# Side-chain substitutions in a nanobody designed against heat shock protein 15

The starting design is a 121-residue nanobody modelled against heat shock protein 15 from Gammaproteobacteria. Every structure and outcome described here is a prediction, and none rests on a binding measurement.

Target sequence: MSGVRLDKWLWAARFFKTRALAKKAIEGGKVHYDGARAKTSKAVEVGARIRVPQGWDTWEVEVVALSDQRRGAPEARALYRETPESEARRAREAEQRRQANQAMQHPLKRPDKKQRREIKRFMRGE

Starting nanobody: QVQLVESGGGLVQAGGSLRLSCAASGFTVSDNYMHWYRQAPGKEREWVAAIDGGDGTTHYADSVKGRFTISRDNAKNTVYLQMNSLKPEDTAVYYCNVYLLLDSGGFRDYWGQGTQVTVSS

Residues are numbered sequentially along each chain, not by an antibody scheme.

The nanobody sits across strands, loops and a short helix of the target, using both its framework and its complementarity-determining regions (CDRs). In CDR1, Tyr33 rests against target Ala65, while His35 touches target Val64 and hydrogen bonds to its backbone. In CDR2, Thr57 hydrogen bonds to the backbone of target Met1, and His59 meets target Val46. From the framework, Trp47 covers target Val46 and Gly47, Tyr37 hydrogen bonds to target Glu62 and Arg81, and Glu44 lies near the like charge of target Glu85. In CDR3, Asn97, Tyr99 and Asp109 gather around target Arg81, and Phe107 leans on the helix.

Each candidate carries one substitution in the nanobody and is compared with the reference, the best design up to that point.

Candidate 1. Tyr33 to Phe removes the hydroxyl from the CDR1 ring that rests against target Ala65. The candidate underperforms the starting design in silico, and its placement on the target becomes uncertain. Since the ring is retained, the polar tip may matter, although the starting contacts do not show why.

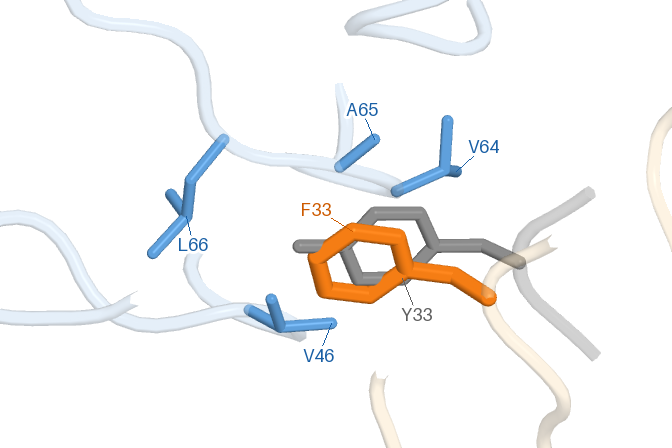
Tyr33 to Phe beside target Val46, Val64, Ala65 and Leu66, with the old side chain gray, the new one orange and target residues blue. Throughout, dashed lines are the polar contacts of just the one model drawn; the description keeps to bonds found in a majority of the models.

Candidate 2. Tyr33 to Arg puts a flexible, positive side chain in place of the ring on target Ala65. The result is far inferior by the score, with no reliable binding geometry. The nearby target side chains are largely nonpolar and probably offer little compensation for burying a charge.

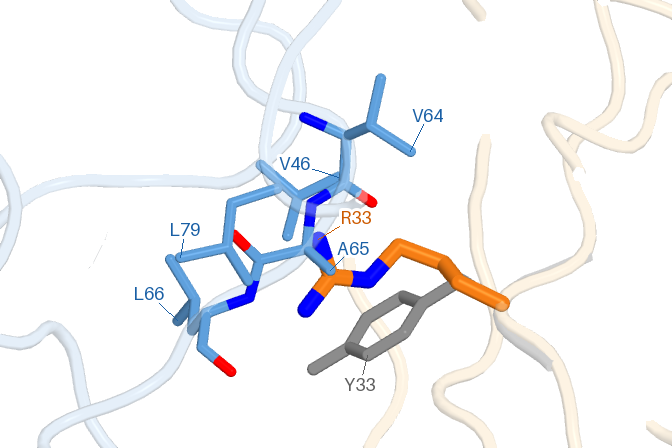
Tyr33 to Arg, overlaid on the earlier pose, with target Val46, Val64, Ala65, Leu66 and Leu79.

Candidate 3. Gly106 to Glu adds an acidic side chain at a CDR3 position with no consistent target contact. The modelled interaction gets stronger, and this candidate becomes the reference. Glu106 makes no lasting contact in this model either, so the cause is unclear. Replacing glycine may restrain the loop, or the charge may complement nearby target arginines.

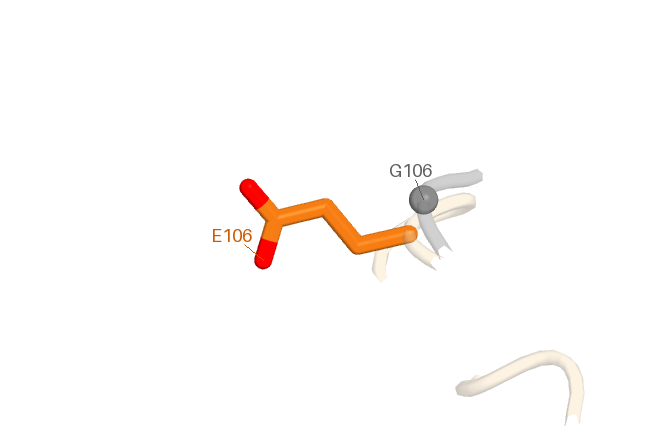
Gly106 to Glu, with no target residue close enough to be drawn.

Candidate 4. Tyr99 to Arg replaces a CDR3 ring that lies against target Val64, Tyr80 and Arg81 and hydrogen bonds to the Tyr80 backbone. The candidate is predicted to bind much worse, and no dependable pose emerges. Arginine probably fills this site poorly, and it would bring a positive charge close to target Arg81.

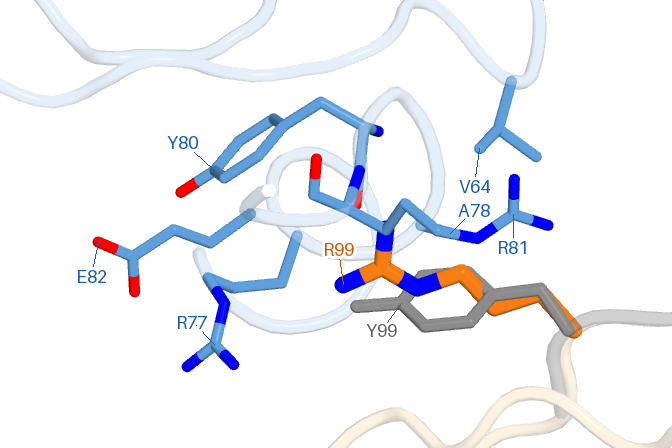
Tyr99 to Arg, overlaid on the earlier pose, with target Val64, Arg77, Ala78, Tyr80, Arg81 and Glu82.

Candidate 5. Gly53 to Pro constrains the CDR2 backbone at a residue that does not regularly touch the target. The modelled interface improves, and Pro53 joins Glu106 in the reference. The proline itself stays clear of the target, but nanobody Tyr33 gains a hydrogen bond to the backbone of target Leu66, and nanobody Asp52 gains one to the backbone of target Met1. A stiffer loop plausibly holds these neighbours in position.

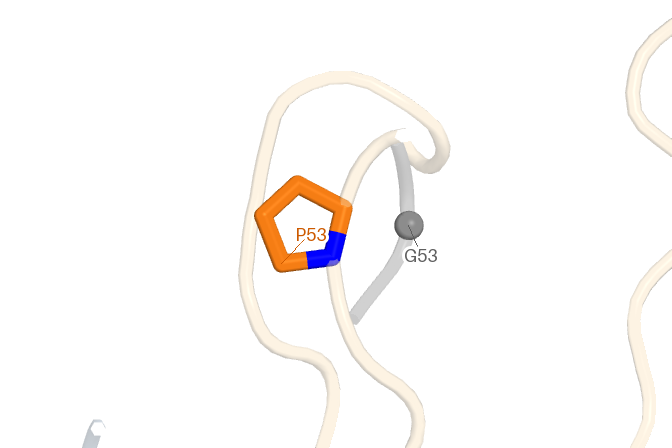
Gly53 to Pro, with no target residue near enough to appear.

Candidate 6. Phe107 to Tyr adds a hydroxyl to the CDR3 ring that contacts Pro74, Arg77 and Ala78 on the target helix. This candidate is inferior by the score. Tyr107 keeps those contacts and adds a hydrogen bond to the Pro74 backbone, so the contacts alone do not explain the decline. The new bond may fail to repay the cost of shedding water or accommodating a longer side chain.

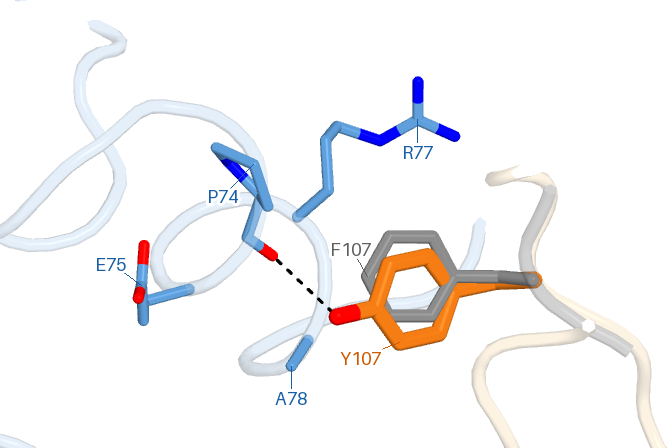
Phe107 to Tyr against target Pro74, Glu75, Arg77 and Ala78.

Candidate 7. Phe107 to Trp presents a larger ring system to the same helical residues. The modelled interaction gets weaker, so the reference keeps phenylalanine. Like tyrosine, tryptophan preserves the contacts and hydrogen bonds to the backbone of target Pro74. Together the two results suggest that extra bulk here hinders the fit more than a hydrogen bond helps it.

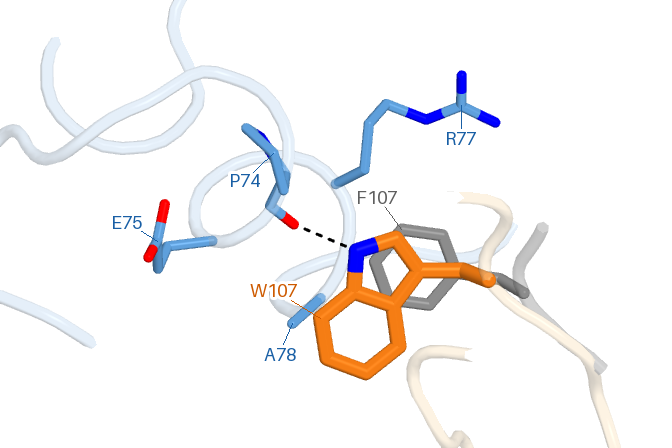
Phe107 to Trp against target Pro74, Glu75, Arg77 and Ala78.

Candidate 8. Asp109 to His exchanges the CDR3 carboxylate, which lies against target Arg81 and forms a salt bridge with it, for a mostly neutral ring. The candidate underperforms by a wide margin in silico and cannot be placed reliably. Histidine is bulkier and lacks the negative charge, so it probably disrupts a closely fitted ion pair.

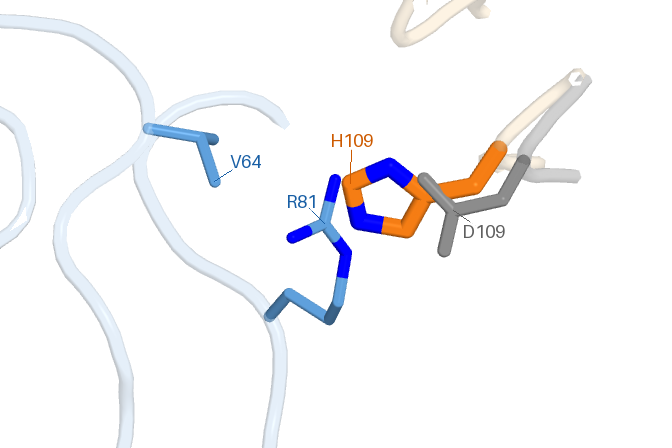
Asp109 to His, overlaid on the earlier pose, with target Val64 and Arg81.

Candidate 9. Phe107 to Pro replaces the aromatic contact with target Pro74, Arg77 and Ala78 by a compact ring that restricts the backbone. The candidate is predicted to bind much better and becomes the reference, retaining Pro53 and Glu106. Pro107 still touches Arg77 and Ala78, while nanobody Leu101 now reaches target Pro74 and Glu75, and nanobody Tyr99 gains contact with target Tyr80 relative to the previous reference. The likely explanation is that proline shapes CDR3 and leaves room for the rest of the loop to settle against the target.

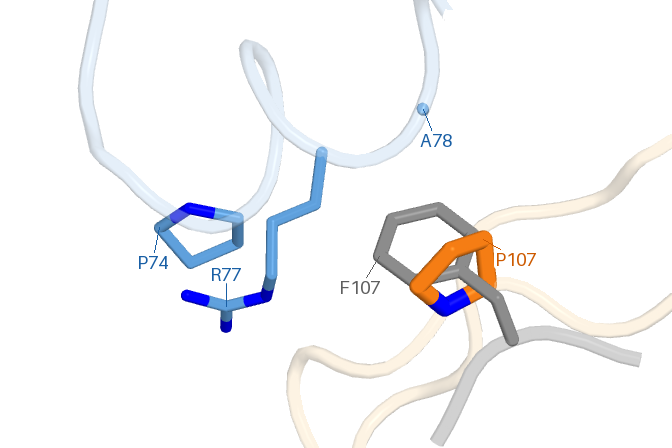
Phe107 to Pro beside target Pro74, Arg77 and Ala78.

Candidate 10. Tyr33 to Asp puts a short acid in place of the ring that touches target Ala65 and now also hydrogen bonds to the Leu66 backbone. The modelled interface deteriorates sharply, leaving the pose unresolved. With both charges disfavoured here, the site appears to need a large, uncharged side chain.

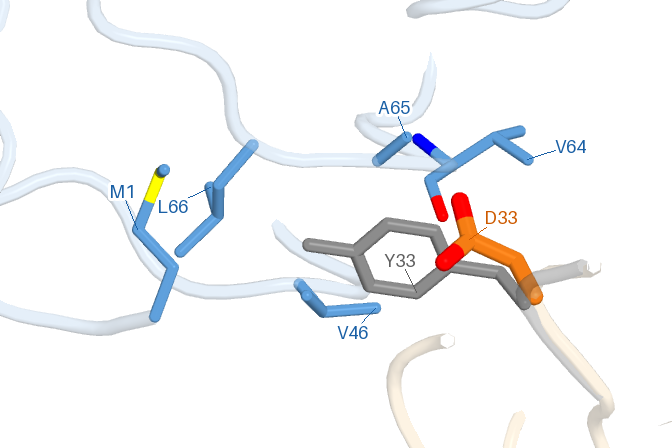
Tyr33 to Asp, overlaid on the earlier pose, with target Met1, Val46, Val64, Ala65 and Leu66.

Candidate 11. Tyr33 to Trp enlarges the aromatic group that meets target Ala65 and the Leu66 backbone. The candidate is about level with the reference by the score, and tyrosine stays. Trp33 lacks the hydrogen bond but spreads over target Val46, Ala65 and Leu66. Nanobody Thr57 also comes to rest against target Met1, and nanobody His59 hydrogen bonds to that residue's backbone. Broader coverage seems to offset the lost bond, a compensation the smaller phenylalanine presumably could not offer.

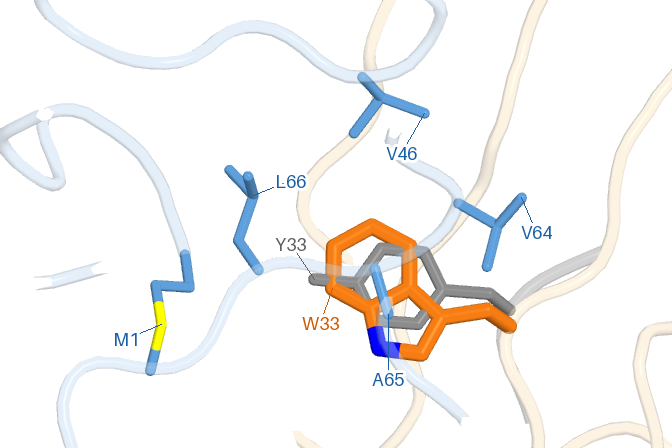
Tyr33 to Trp among target Met1, Val46, Val64, Ala65 and Leu66.

Candidate 12. His59 to Glu introduces a negative charge where CDR2 touches target Val46. The modelled interaction gets much weaker, and the binding geometry is uncertain. A carboxylate is probably a poor substitute for a ring against valine, and target Glu45 next door may repel it.

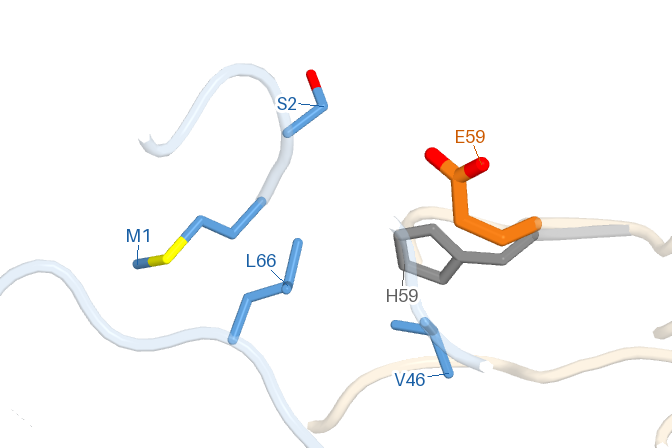
His59 to Glu, overlaid on the earlier pose, with target Met1, Ser2, Val46 and Leu66.

Candidate 13. Asp109 to Lys reverses the charge of the nanobody's salt-bridge partner for target Arg81. The candidate is far inferior by the score and has no trustworthy pose. An attraction has presumably become a repulsion, with a longer side chain to accommodate as well.

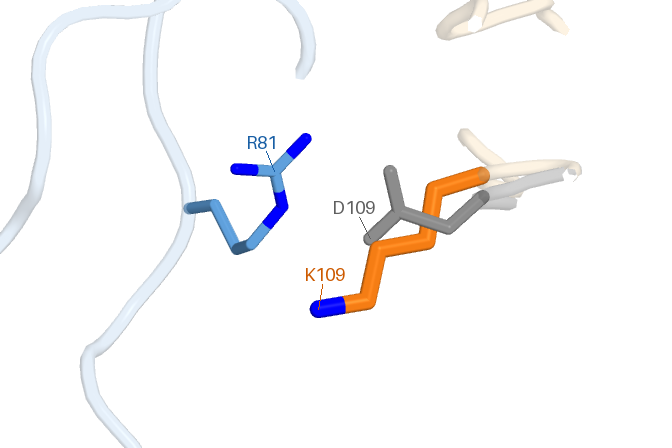
Asp109 to Lys, overlaid on the earlier pose, beside target Arg81.

Candidate 14. Asp109 to Glu keeps the charge that pairs with target Arg81 and extends it by one methylene group. This candidate is predicted to bind much worse. The salt bridge survives, but nanobody Tyr99 loses contact with target Tyr80, and the backbone of nanobody Gly105 loses a hydrogen bond to target Arg77. The longer acid apparently keeps its partner by displacing CDR3, suggesting that length matters as well as charge.

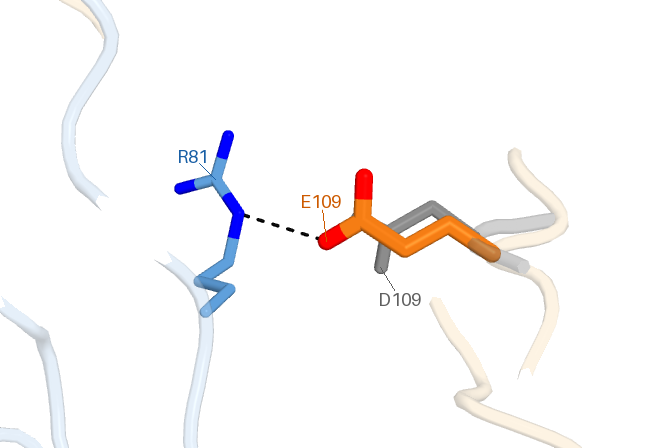
Asp109 to Glu beside target Arg81.

Candidate 15. Asn97 to Asp converts a CDR3 amide that hydrogen bonds to target Arg81 into an acid of similar size. The modelled interface deteriorates greatly. Asp97 forms a salt bridge with Arg81, yet nanobody Tyr99 again loses target Tyr80. Because nanobody Asp109 already pairs with this arginine, another carboxylate may be costly to bury and may disturb the surrounding arrangement.

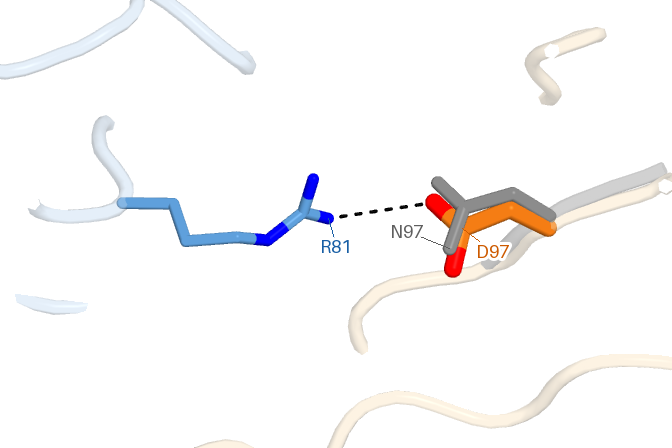
Asn97 to Asp beside target Arg81.

Candidate 16. Tyr99 to Asp places a small acid where the reference's ring contacts target Val64, Ala78, Tyr80 and Arg81 and bonds to the Tyr80 backbone. The candidate underperforms heavily in silico, without a well-defined pose. Even a charge complementary to Arg81 seems unable to replace the ring's broad surface and hydrogen bond.

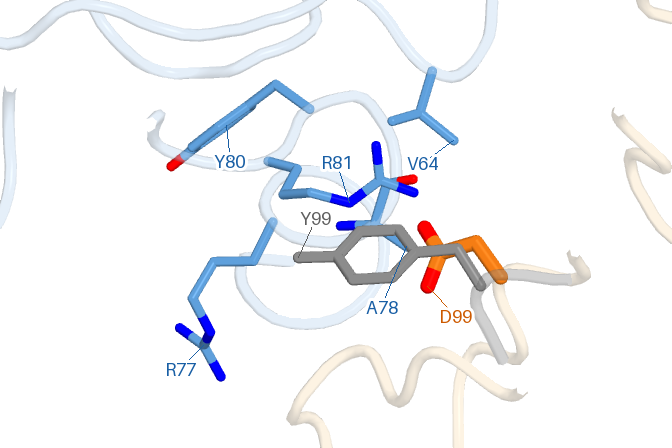
Tyr99 to Asp, overlaid on the earlier pose, with target Val64, Arg77, Ala78, Tyr80 and Arg81.

Candidate 17. His59 to Lys replaces the ring on target Val46 with a long, positive side chain. The modelled interaction gets far weaker, and histidine is retained. Lys59 leaves Val46 for a salt bridge with target Glu45. Nanobody Tyr33 picks up Val46, but nanobody Thr57 loses its bond to target Met1, and nanobody Tyr99 loses its packing against target Tyr80 and Arg81. The new ion pair may pull the nanobody away from its better fit.

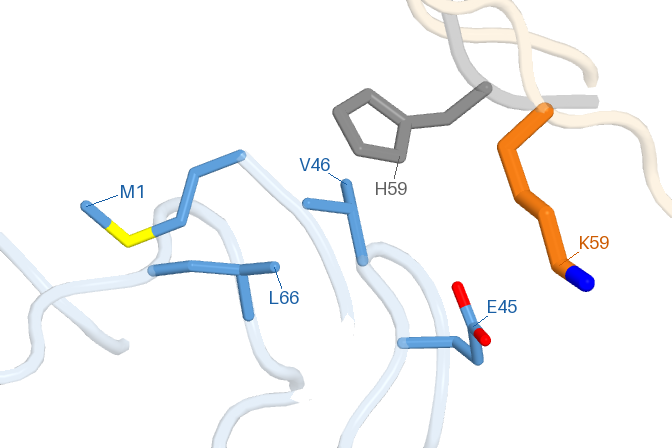
His59 to Lys with target Met1, Glu45, Val46 and Leu66.

The best design overall is candidate 9, which combines Gly53 to Pro, Gly106 to Glu and Phe107 to Pro. It is far superior to the starting design by the score, and its interface is predicted with confidence. In this model nanobody Glu106 forms a salt bridge with target Arg77, a contact not seen when the substitution was introduced.

Final nanobody: QVQLVESGGGLVQAGGSLRLSCAASGFTVSDNYMHWYRQAPGKEREWVAAIDPGDGTTHYADSVKGRFTISRDNAKNTVYLQMNSLKPEDTAVYYCNVYLLLDSGEPRDYWGQGTQVTVSS

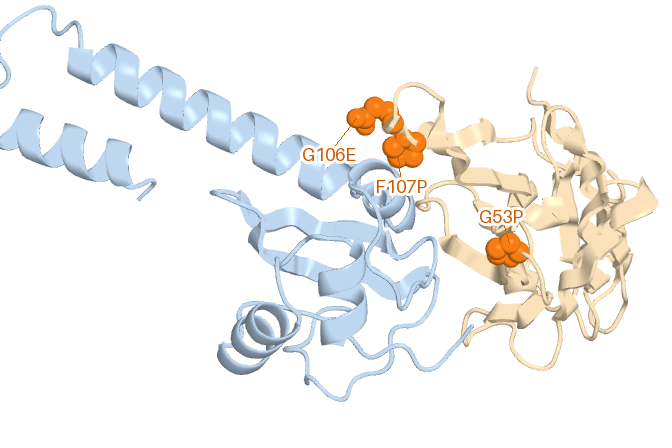
The final complex, with the target pale blue, the nanobody pale orange and the side chains that differ from the start as orange spheres.

For this target, the predictions favor a precise arrangement around Arg81, supplied by the nanobody's short acid at 109, neutral amide at 97 and tyrosine at 99. Against the target's Val46 and Val64 to Leu66 patch, they favor tyrosine or tryptophan at 33 and histidine over either charged replacement at 59. Nanobody His35, Tyr37 and Trp47 also hold their contacts, but were not varied. The target helix is best met by a compact proline at 107, with Leu101 and Glu106 alongside, while proline at 53 appears to support CDR2 indirectly.

The predictions disfavor charges at nanobody positions 33, 59 and 99, another acid at 97, a longer or non-acidic residue at 109, and larger rings at 107. A new hydrogen bond or salt bridge is not enough by itself: the substitutions carried forward are those that seem to help whole loops fit the target.